# Reshaping a minibinder against UPF0102 protein OZSIB_0600

The starting design was an 89-residue helical minibinder with no convincing placement on its target, UPF0102 protein OZSIB_0600. All structures and binding effects here were computed, not measured.

Target sequence: MTKTRQSLGRRGEELAAALLEGKGMVILGRNVRTRYGELDLVARDGDTVVFVEVRSRTQTAHGDPLETVSRAKQGRVTRMARWYLAAHHLPADTYCRFDVVGVVFAPGCPPQVTHVVNAFWA

Starting binder: NNREILRKFYVELLPLLNKFMEIYKKPASEETIKEYRELLKELEELKQKVKKFSGKKSFKKLADMIDYFIESAKEALEKTEEEVEKKKQ

Computed backbone of the complex, before any changes:
């Protein structure tokens, strides 16, 4: 059971990374630790640095992988993005965006993968 | 190199997952049974290609992911076969 949950999370992140690469994005980092938390994936889409949250679950789990990002979460992601740019010597005015990739696994079903571009920072 | 080979296998996997999705949307029929069997053959063939590199952790993880989808498609096939058999009764 514990091993299955960890494997599910890794499967979701690997599938999300493959999806983004298939769209022409370049993966810059995986599971990037910052002072403010961990970024699941960091990618480049042209000149834009894209911070990606991967949400994986089974259909038996509660919650919608596409639920809106809370204000507290948005604040943490914003701080992590600023840290990332500074730590990697990128200009402070580098274009950034936040995407969500939801992956739902269920036995007897194909995986349901959804990519929400620019999930906040309106 | 190994990173490029791994990426190529993921590119091969994505169309098969799309095919699984397309079959899943269809009502149970003799045609969907046939399509699932073809899908399973393709997934198994891809798994065998990936297993040639299974000494590497990343390729083992991919092979495990393909196994997950093989088992999921087998369950979908069994359910489809049961539904088709019930319609004959």
């Amino acid at each position: 059971m514990t091993k299955t949950r960890q494997s599910l999370g890794r499967r979701g992140e690997e599938l999300a990374a493959a999806l983004l690469e298939g769209k022409g994005m370049v993966i810059l980092g995986r599971n990037v630790r910052t002072r403010y938390g961990e970024l699941d994936l960091v990618a480049r889409d042209g000149d834009t640095v894209v911070f990606v949250e991967v949400r994986s679950r089974t259909q038996t789990a509660h919650g919608d992988p596409l639920e809106t990002v809370s204000r507290a979460k948005q604040g943490r992601v914003t701080r992590m993005a600023r840290w990332y740019l500074a730590a990697h010597h990128l200009p402070a005015d580098t274009y950034c965006r936040f995407d969500v990739v939801g992956v739902v696994f269920a036995p007897g079903c194909p995986p349901q993968v959804t990519h929400v571009v620019n999930a906040f920072w309106a | 190199n190994n990173r490029e080979i791994l990426r190529k296998f993921y590119v091969e996997l994505l169309p098969l997952l799309n095919k699984f999705m397309e079959i899943y949307k269809k009502p149970a029929s003799e045609e969907t049974i046939k399509e699932y069997r073809e899908l399973l053959k393709e997934l198994e063939e891809l798994k065998q290609k990936v297993k040639k590199f299974s000494g590497k952790k990343s390729f083992k993880k991919l092979a495990d992911m393909i196994d997950y989808f093989i088992e999921s498609a087998k369950e979908a096939l069994e359910k489809t076969e049961e539904e088709v058999e019930k319609k004959k009764q």

Each mutant was compared with the parent sequence, the best design up to that point, and only improvements were carried forward.

## p.Arg7Thr + p.Tyr10Phe + p.Phe20Met

These changes removed a charge, a hydroxyl and an aromatic ring from binder helix 1, where the old residues had no reliable contacts. Once they were in place, the binder was predicted to bind more loosely. Its placement stayed uncertain, leaving the loss unexplained.

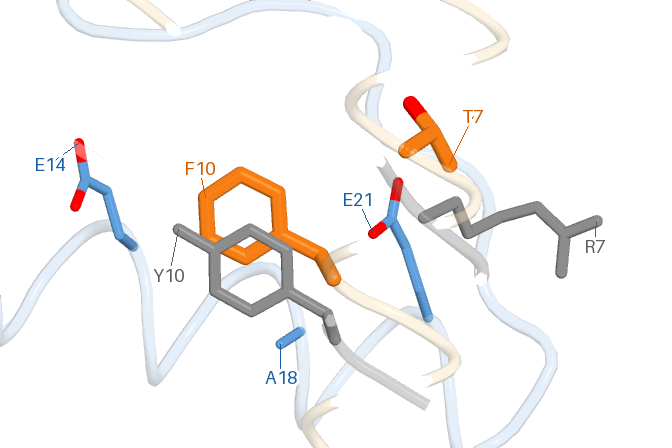
Close-up of p.Tyr10Phe and p.Arg7Thr, with old side chains in gray, new ones in orange, and target Glu14, Ala18 and Glu21 in blue. The close-ups each come from a single predicted structure, whose polar contacts are dashed; the text follows the consensus of the predictions, so the two can differ.

## p.Leu17Lys + p.Phe20Asn + p.Ser72Gln

Two hydrophobic residues on helix 1 became polar, and a serine on helix 3 grew longer. None had an established target partner. With these changes made, the binder was expected to bind worse, and again no dependable pose showed why.

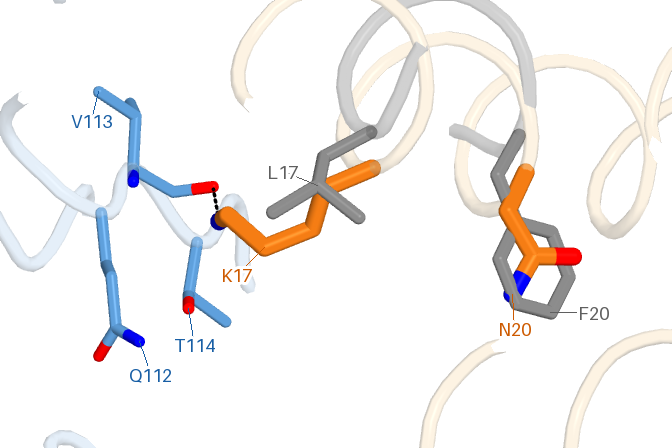
Changes p.Leu17Lys and p.Phe20Asn with target Gln112, Val113 and Thr114, the old binder overlaid on the new pose.

## p.Met65Ile + p.Tyr68Asp + p.Ser72Asp

Helix 3, whose contacts were undefined, received a branched side chain and two negative charges. Carrying them, the mutant was modelled as a weaker binder than the parent sequence. It found no clear seat on the target.

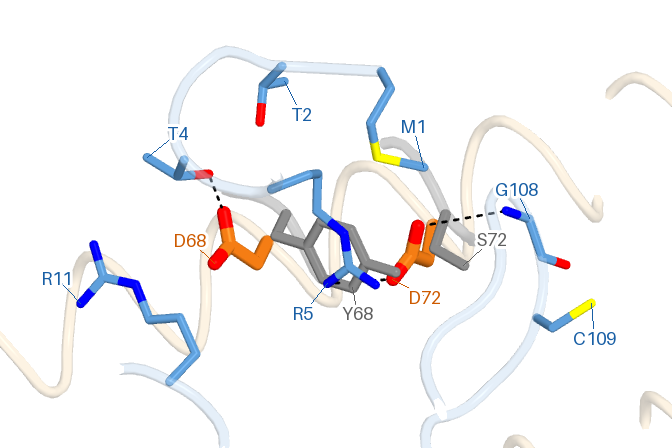
Changes p.Ser72Asp and p.Tyr68Asp with target residues including Arg5, Arg11, Gly108 and Cys109.

## p.Arg7Ile + p.Leu14Phe + p.Tyr68Trp

Greasier or bulkier side chains replaced three residues without known partners on helices 1 and 3. Once they were introduced, predicted binding loosened. The extra hydrophobic surface did not settle the pose.

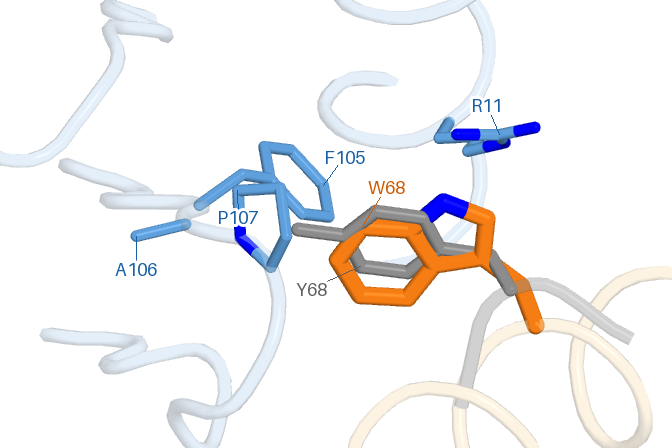
The p.Tyr68Trp change with target Arg11, Phe105, Ala106 and Pro107.

## p.Met21Glu + p.Met65Ile + p.Ser72Phe

Helix 1 took an acid and helix 3 an isoleucine and a ring, again at sites with no trustworthy contacts. The resulting binder was expected to bind worse. Its position was too doubtful to suggest a cause.

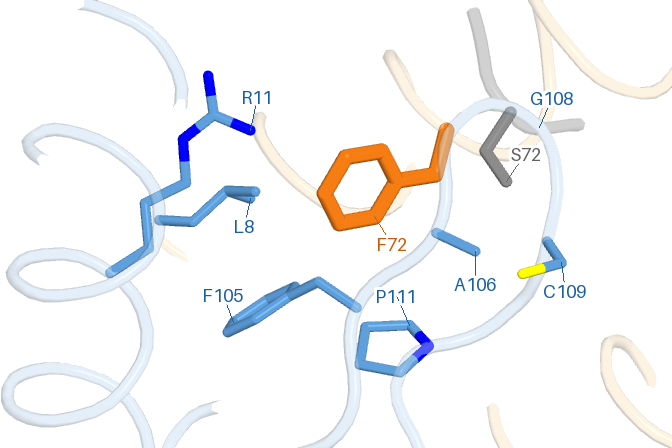
The p.Ser72Phe change with target residues including Leu8, Arg11, Phe105 and Pro111.

## p.Tyr10Arg

Binder Tyr10 on helix 1, which had no assignable partner, became arginine. Carrying this change, the mutant was predicted to be a far stronger binder, and it became the parent sequence.

The binder now had a defined pose. Its Arg10 formed salt bridges with target Glu14 and Glu21 and rested against target Ala18. Those glutamates lie two turns apart on one helix, and a long side chain with a broad, positive tip can reach both. That probably anchored the binder despite the like charge of target Arg30 nearby.

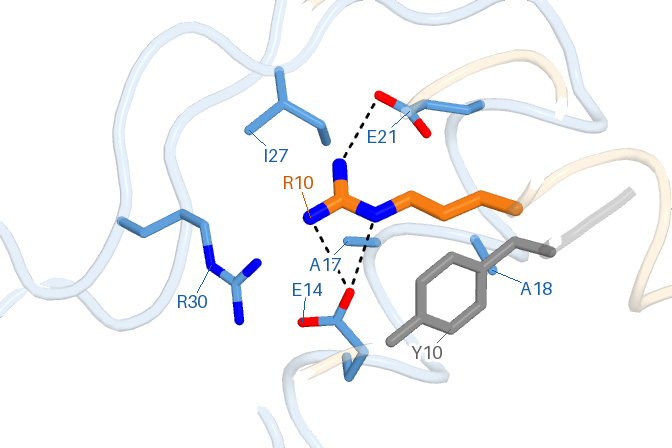
The p.Tyr10Arg change with target Glu14, Ala17, Ala18, Glu21, Ile27 and Arg30.

## p.Arg10His + p.Val11Ile + p.Tyr24Thr

On helix 1, binder Arg10 bridged the two glutamates, Val11 touched target Glu21, and Tyr24 lay against target Cys109 and Pro110. Once all three were replaced, computed binding was far looser. The defined pose disappeared. Histidine, shorter than arginine and mostly neutral, was the likeliest cause, although this mutant did not isolate it.

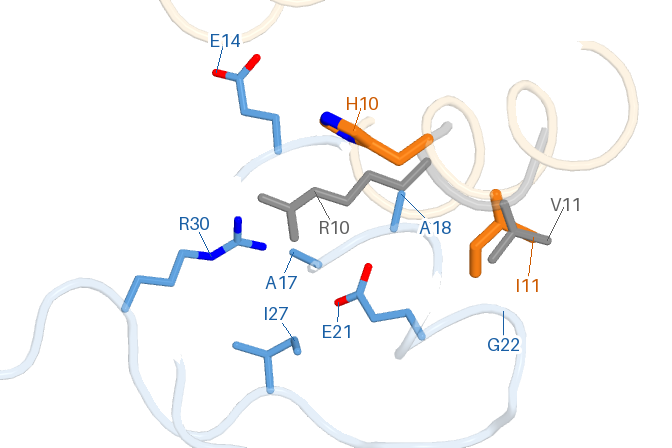
Changes p.Arg10His and p.Val11Ile with target residues including Glu14, Ala18, Glu21 and Gly22.

## p.Lys61Asp

Binder Lys61 on helix 3 only grazed target Arg10 and Glu14. With its charge reversed, the binder was expected to bind better, and the change was kept.

Binder Arg7 gained a hydrogen bond to the backbone of target Met25, but the new aspartate sat near the like charge of target Glu14, so its own contacts did not explain the gain. Attraction to the target's nearby arginines may have contributed.

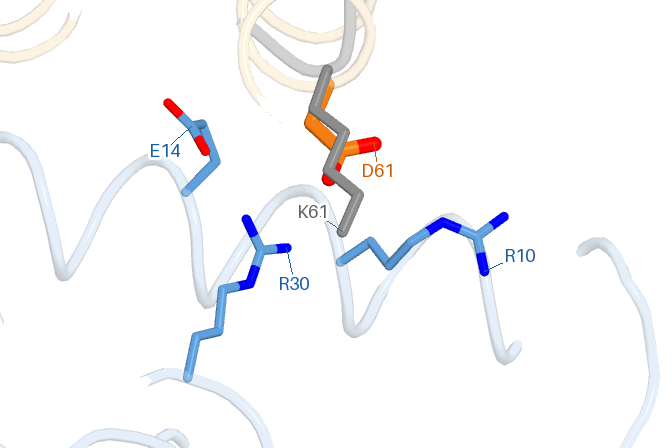
The p.Lys61Asp change with target Arg10, Glu14 and Arg30.

## p.Ser58Asp

Binder Ser58, also on helix 3, made no consistent contact with the target. Carrying aspartate there, the mutant was predicted to be much like the parent sequence. The aspartate only brushed target Glu14 and Arg30, perhaps too lightly to matter. Binder Arg7 lost its backbone hydrogen bond at no evident net cost.

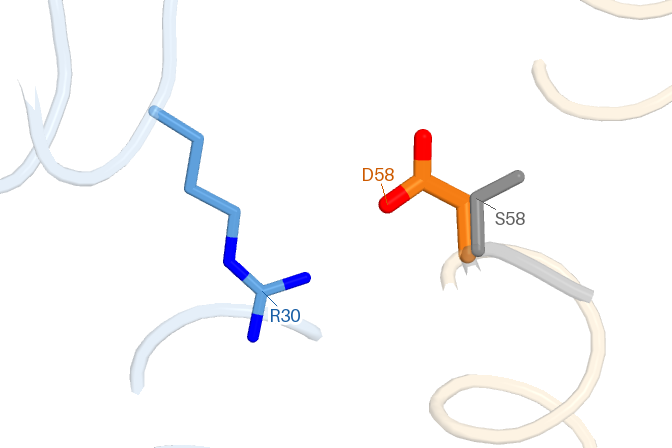
The p.Ser58Asp change with target Arg30.

## p.Glu75Asn

Farther along helix 3, binder Glu75 leaned on target loop residues Pro107 and Gly108. Once it became asparagine, the binder was computed to bind about as before. The shorter, neutral side chain hardly reached them, suggesting that neither this packing nor the charge was essential.

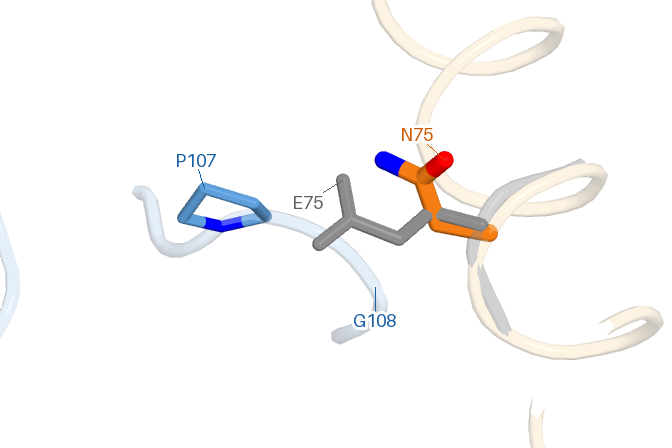
The p.Glu75Asn change with target Pro107 and Gly108.

## p.Leu14Val

Binder Leu14, in the middle of helix 1, sat against target Ala18. With the smaller valine, the binder was expected to bind better, and this became the parent sequence.

The valine met target Leu19 instead, while binder Phe69 gained contact with target Leu15. Trimming the side chain while keeping it hydrophobic may have let the helices nest more closely.

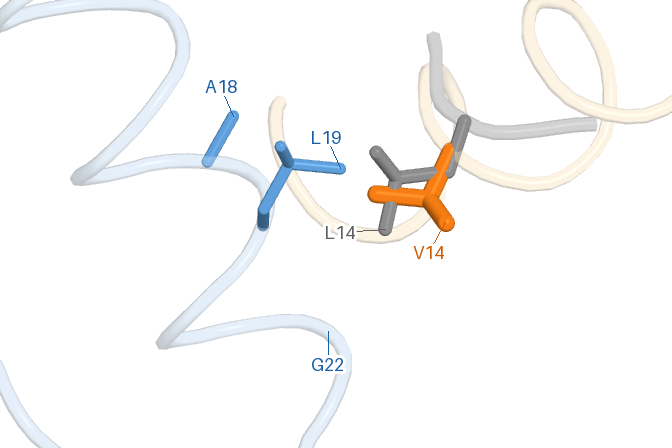
The p.Leu14Val change with target Ala18, Leu19 and Gly22.

## p.Arg10Lys

Binder Arg10 paired with target Glu14 and Glu21 and lay across target Ala17 and Ala18. Carrying lysine instead, the mutant was modelled as a far weaker binder.

Lysine kept only the bridge to target Glu14 and remained near target Arg30. Elsewhere, binder Arg7 lost its backbone hydrogen bond, binder Asp61 a salt bridge it had by then formed with target Arg30, and binder Leu62 its contact with target Glu14. Positive charge alone was apparently insufficient: spanning both acids seemed to require arginine's wider guanidinium group.

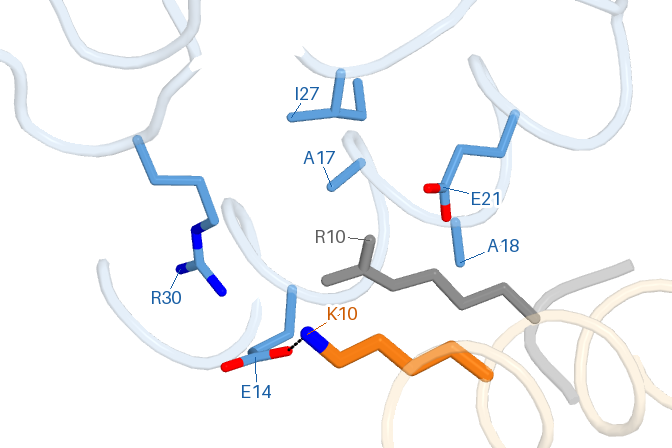
The p.Arg10Lys change with target Glu14, Ala17, Ala18, Glu21, Ile27 and Arg30.

## p.Tyr24Phe

Binder Tyr24 rested on target Cys109 and Pro110. Once its hydroxyl was removed, predicted binding stayed about the same. Phenylalanine kept both contacts, so the hydroxyl probably added little.

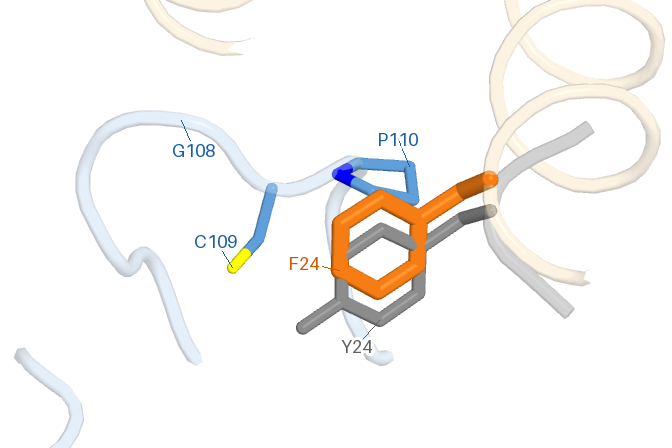
The p.Tyr24Phe change with target Gly108, Cys109 and Pro110.

## p.Val14Thr

Binder Val14, which touched target Leu19, became the similarly shaped but polar threonine. With this change made, the binder was expected to bind far worse.

Threonine hydrogen-bonded to the backbone of target Ala18 and gave up the leucine contact. The new bond probably could not repay the lost hydrophobic packing and the cost of taking a hydroxyl out of water.

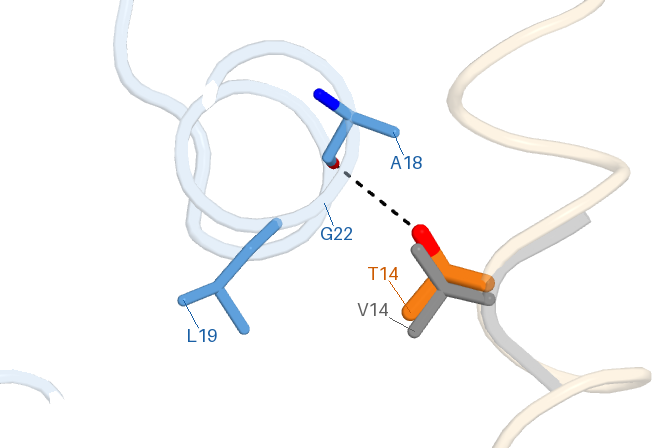
The p.Val14Thr change with target Ala18, Leu19 and Gly22.

## p.Val11Ile + p.Met21Thr + p.Phe69Leu

On binder helix 1, Val11 touched target Glu21 and Met21 touched target Pro110. On helix 3, Phe69 met target Leu15, Phe105 and Pro111. Carrying all three changes, the mutant was predicted to be a stronger binder and became the parent sequence.

Binder Ile11 and Thr21 kept the same partners, Leu69 retained only target Pro111, and binder Leu17 newly reached target Leu15 and Pro111. Smaller neighbours may have made room for that leucine, but no single change could be credited.

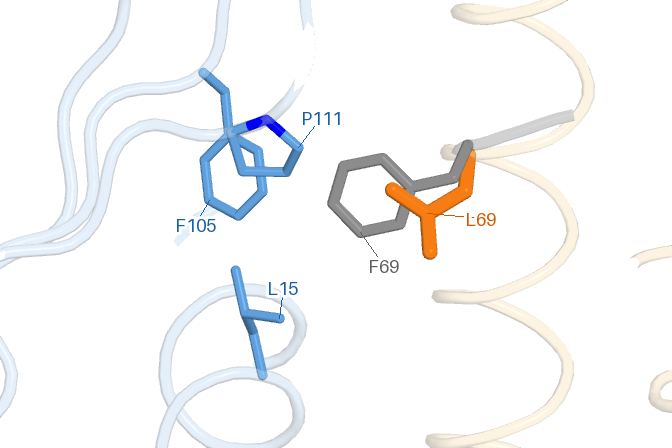
The p.Phe69Leu change with target Leu15, Phe105 and Pro111.

## p.Tyr24Gln

Binder Tyr24 still lay on target Cys109 and Pro110. Once glutamine replaced it, computed binding was essentially unchanged. Glutamine held both contacts, suggesting that a ring was unnecessary, although binder Leu17 and Thr21 lost touch with target Pro111 and Pro110, respectively. Binder Arg10 also no longer sat close to target Arg30.

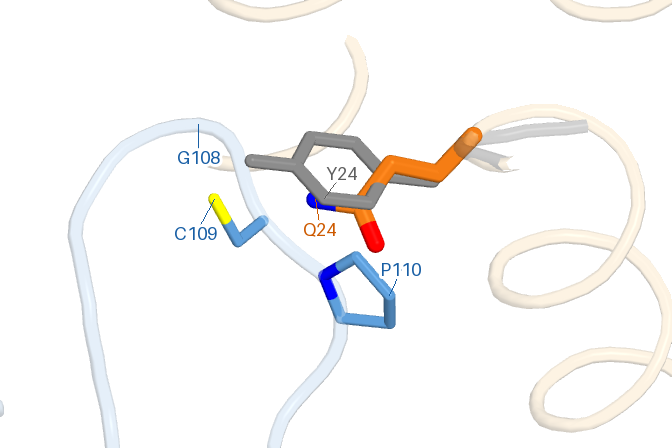
The p.Tyr24Gln change with target Gly108, Cys109 and Pro110.

## p.Ile11Arg + p.Lys57Ala + p.Ser58Asp

Binder Ile11 pressed against target Glu21, while binder Lys57 and Ser58 skimmed target Arg10 and Glu14, respectively. With all three changed, the binder was expected to bind about equally well.

Binder Arg11 kept the packing and hydrogen-bonded to the backbone of target Glu21. The alanine made no lasting contact, and the aspartate only faint ones. Binder Arg3 and Arg7 lost hydrogen bonds to the backbone of target Ile27 and Met25, possibly cancelling any gain.

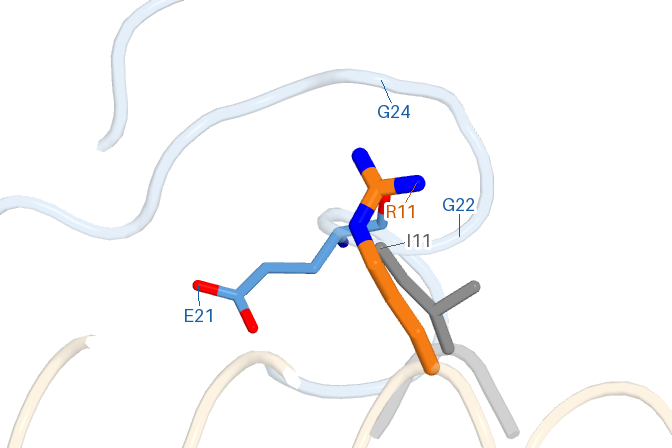
The p.Ile11Arg change with target Glu21, Gly22 and Gly24.

## The final design and what this target wants

The best design carried p.Tyr10Arg + p.Val11Ile + p.Leu14Val + p.Met21Thr + p.Lys61Asp + p.Phe69Leu. It had a confidently modelled interface and was predicted to bind far better than the start.

Final binder: NNREILRKFRIELVPLLNKFTEIYKKPASEETIKEYRELLKELEELKQKVKKFSGKKSFKDLADMIDYLIESAKEALEKTEEEVEKKKQ

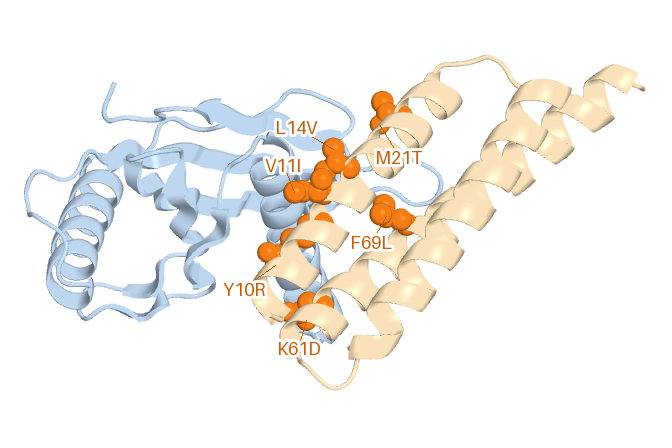
The whole final complex, with the target in pale blue, the binder in pale orange, and side chains that differ from the start as orange spheres.

Above all, the predictions favored arginine at binder position 10, spanning target Glu14 and Glu21, and a compact hydrophobic residue at binder position 14, against target Leu19. They also preferred aspartate to lysine at binder position 61, which ended up paired with target Arg30.

Binder Ile11, Thr21 and Leu69 were favored as a set, with Leu17 settling on target Leu15 and Pro111. Binder Phe20, Met65 and Tyr68 added packing, and Arg3, Arg7 and Ser72 bonded to the target's backbone, though none was tested alone. Binder positions 24, 58 and 75 tolerated the single changes tried.

The predictions argued most clearly against lysine or tyrosine at binder position 10, and against polar threonine or, less sharply, bulkier leucine at position 14. At these two sites, matching only the charge or only the shape was not enough.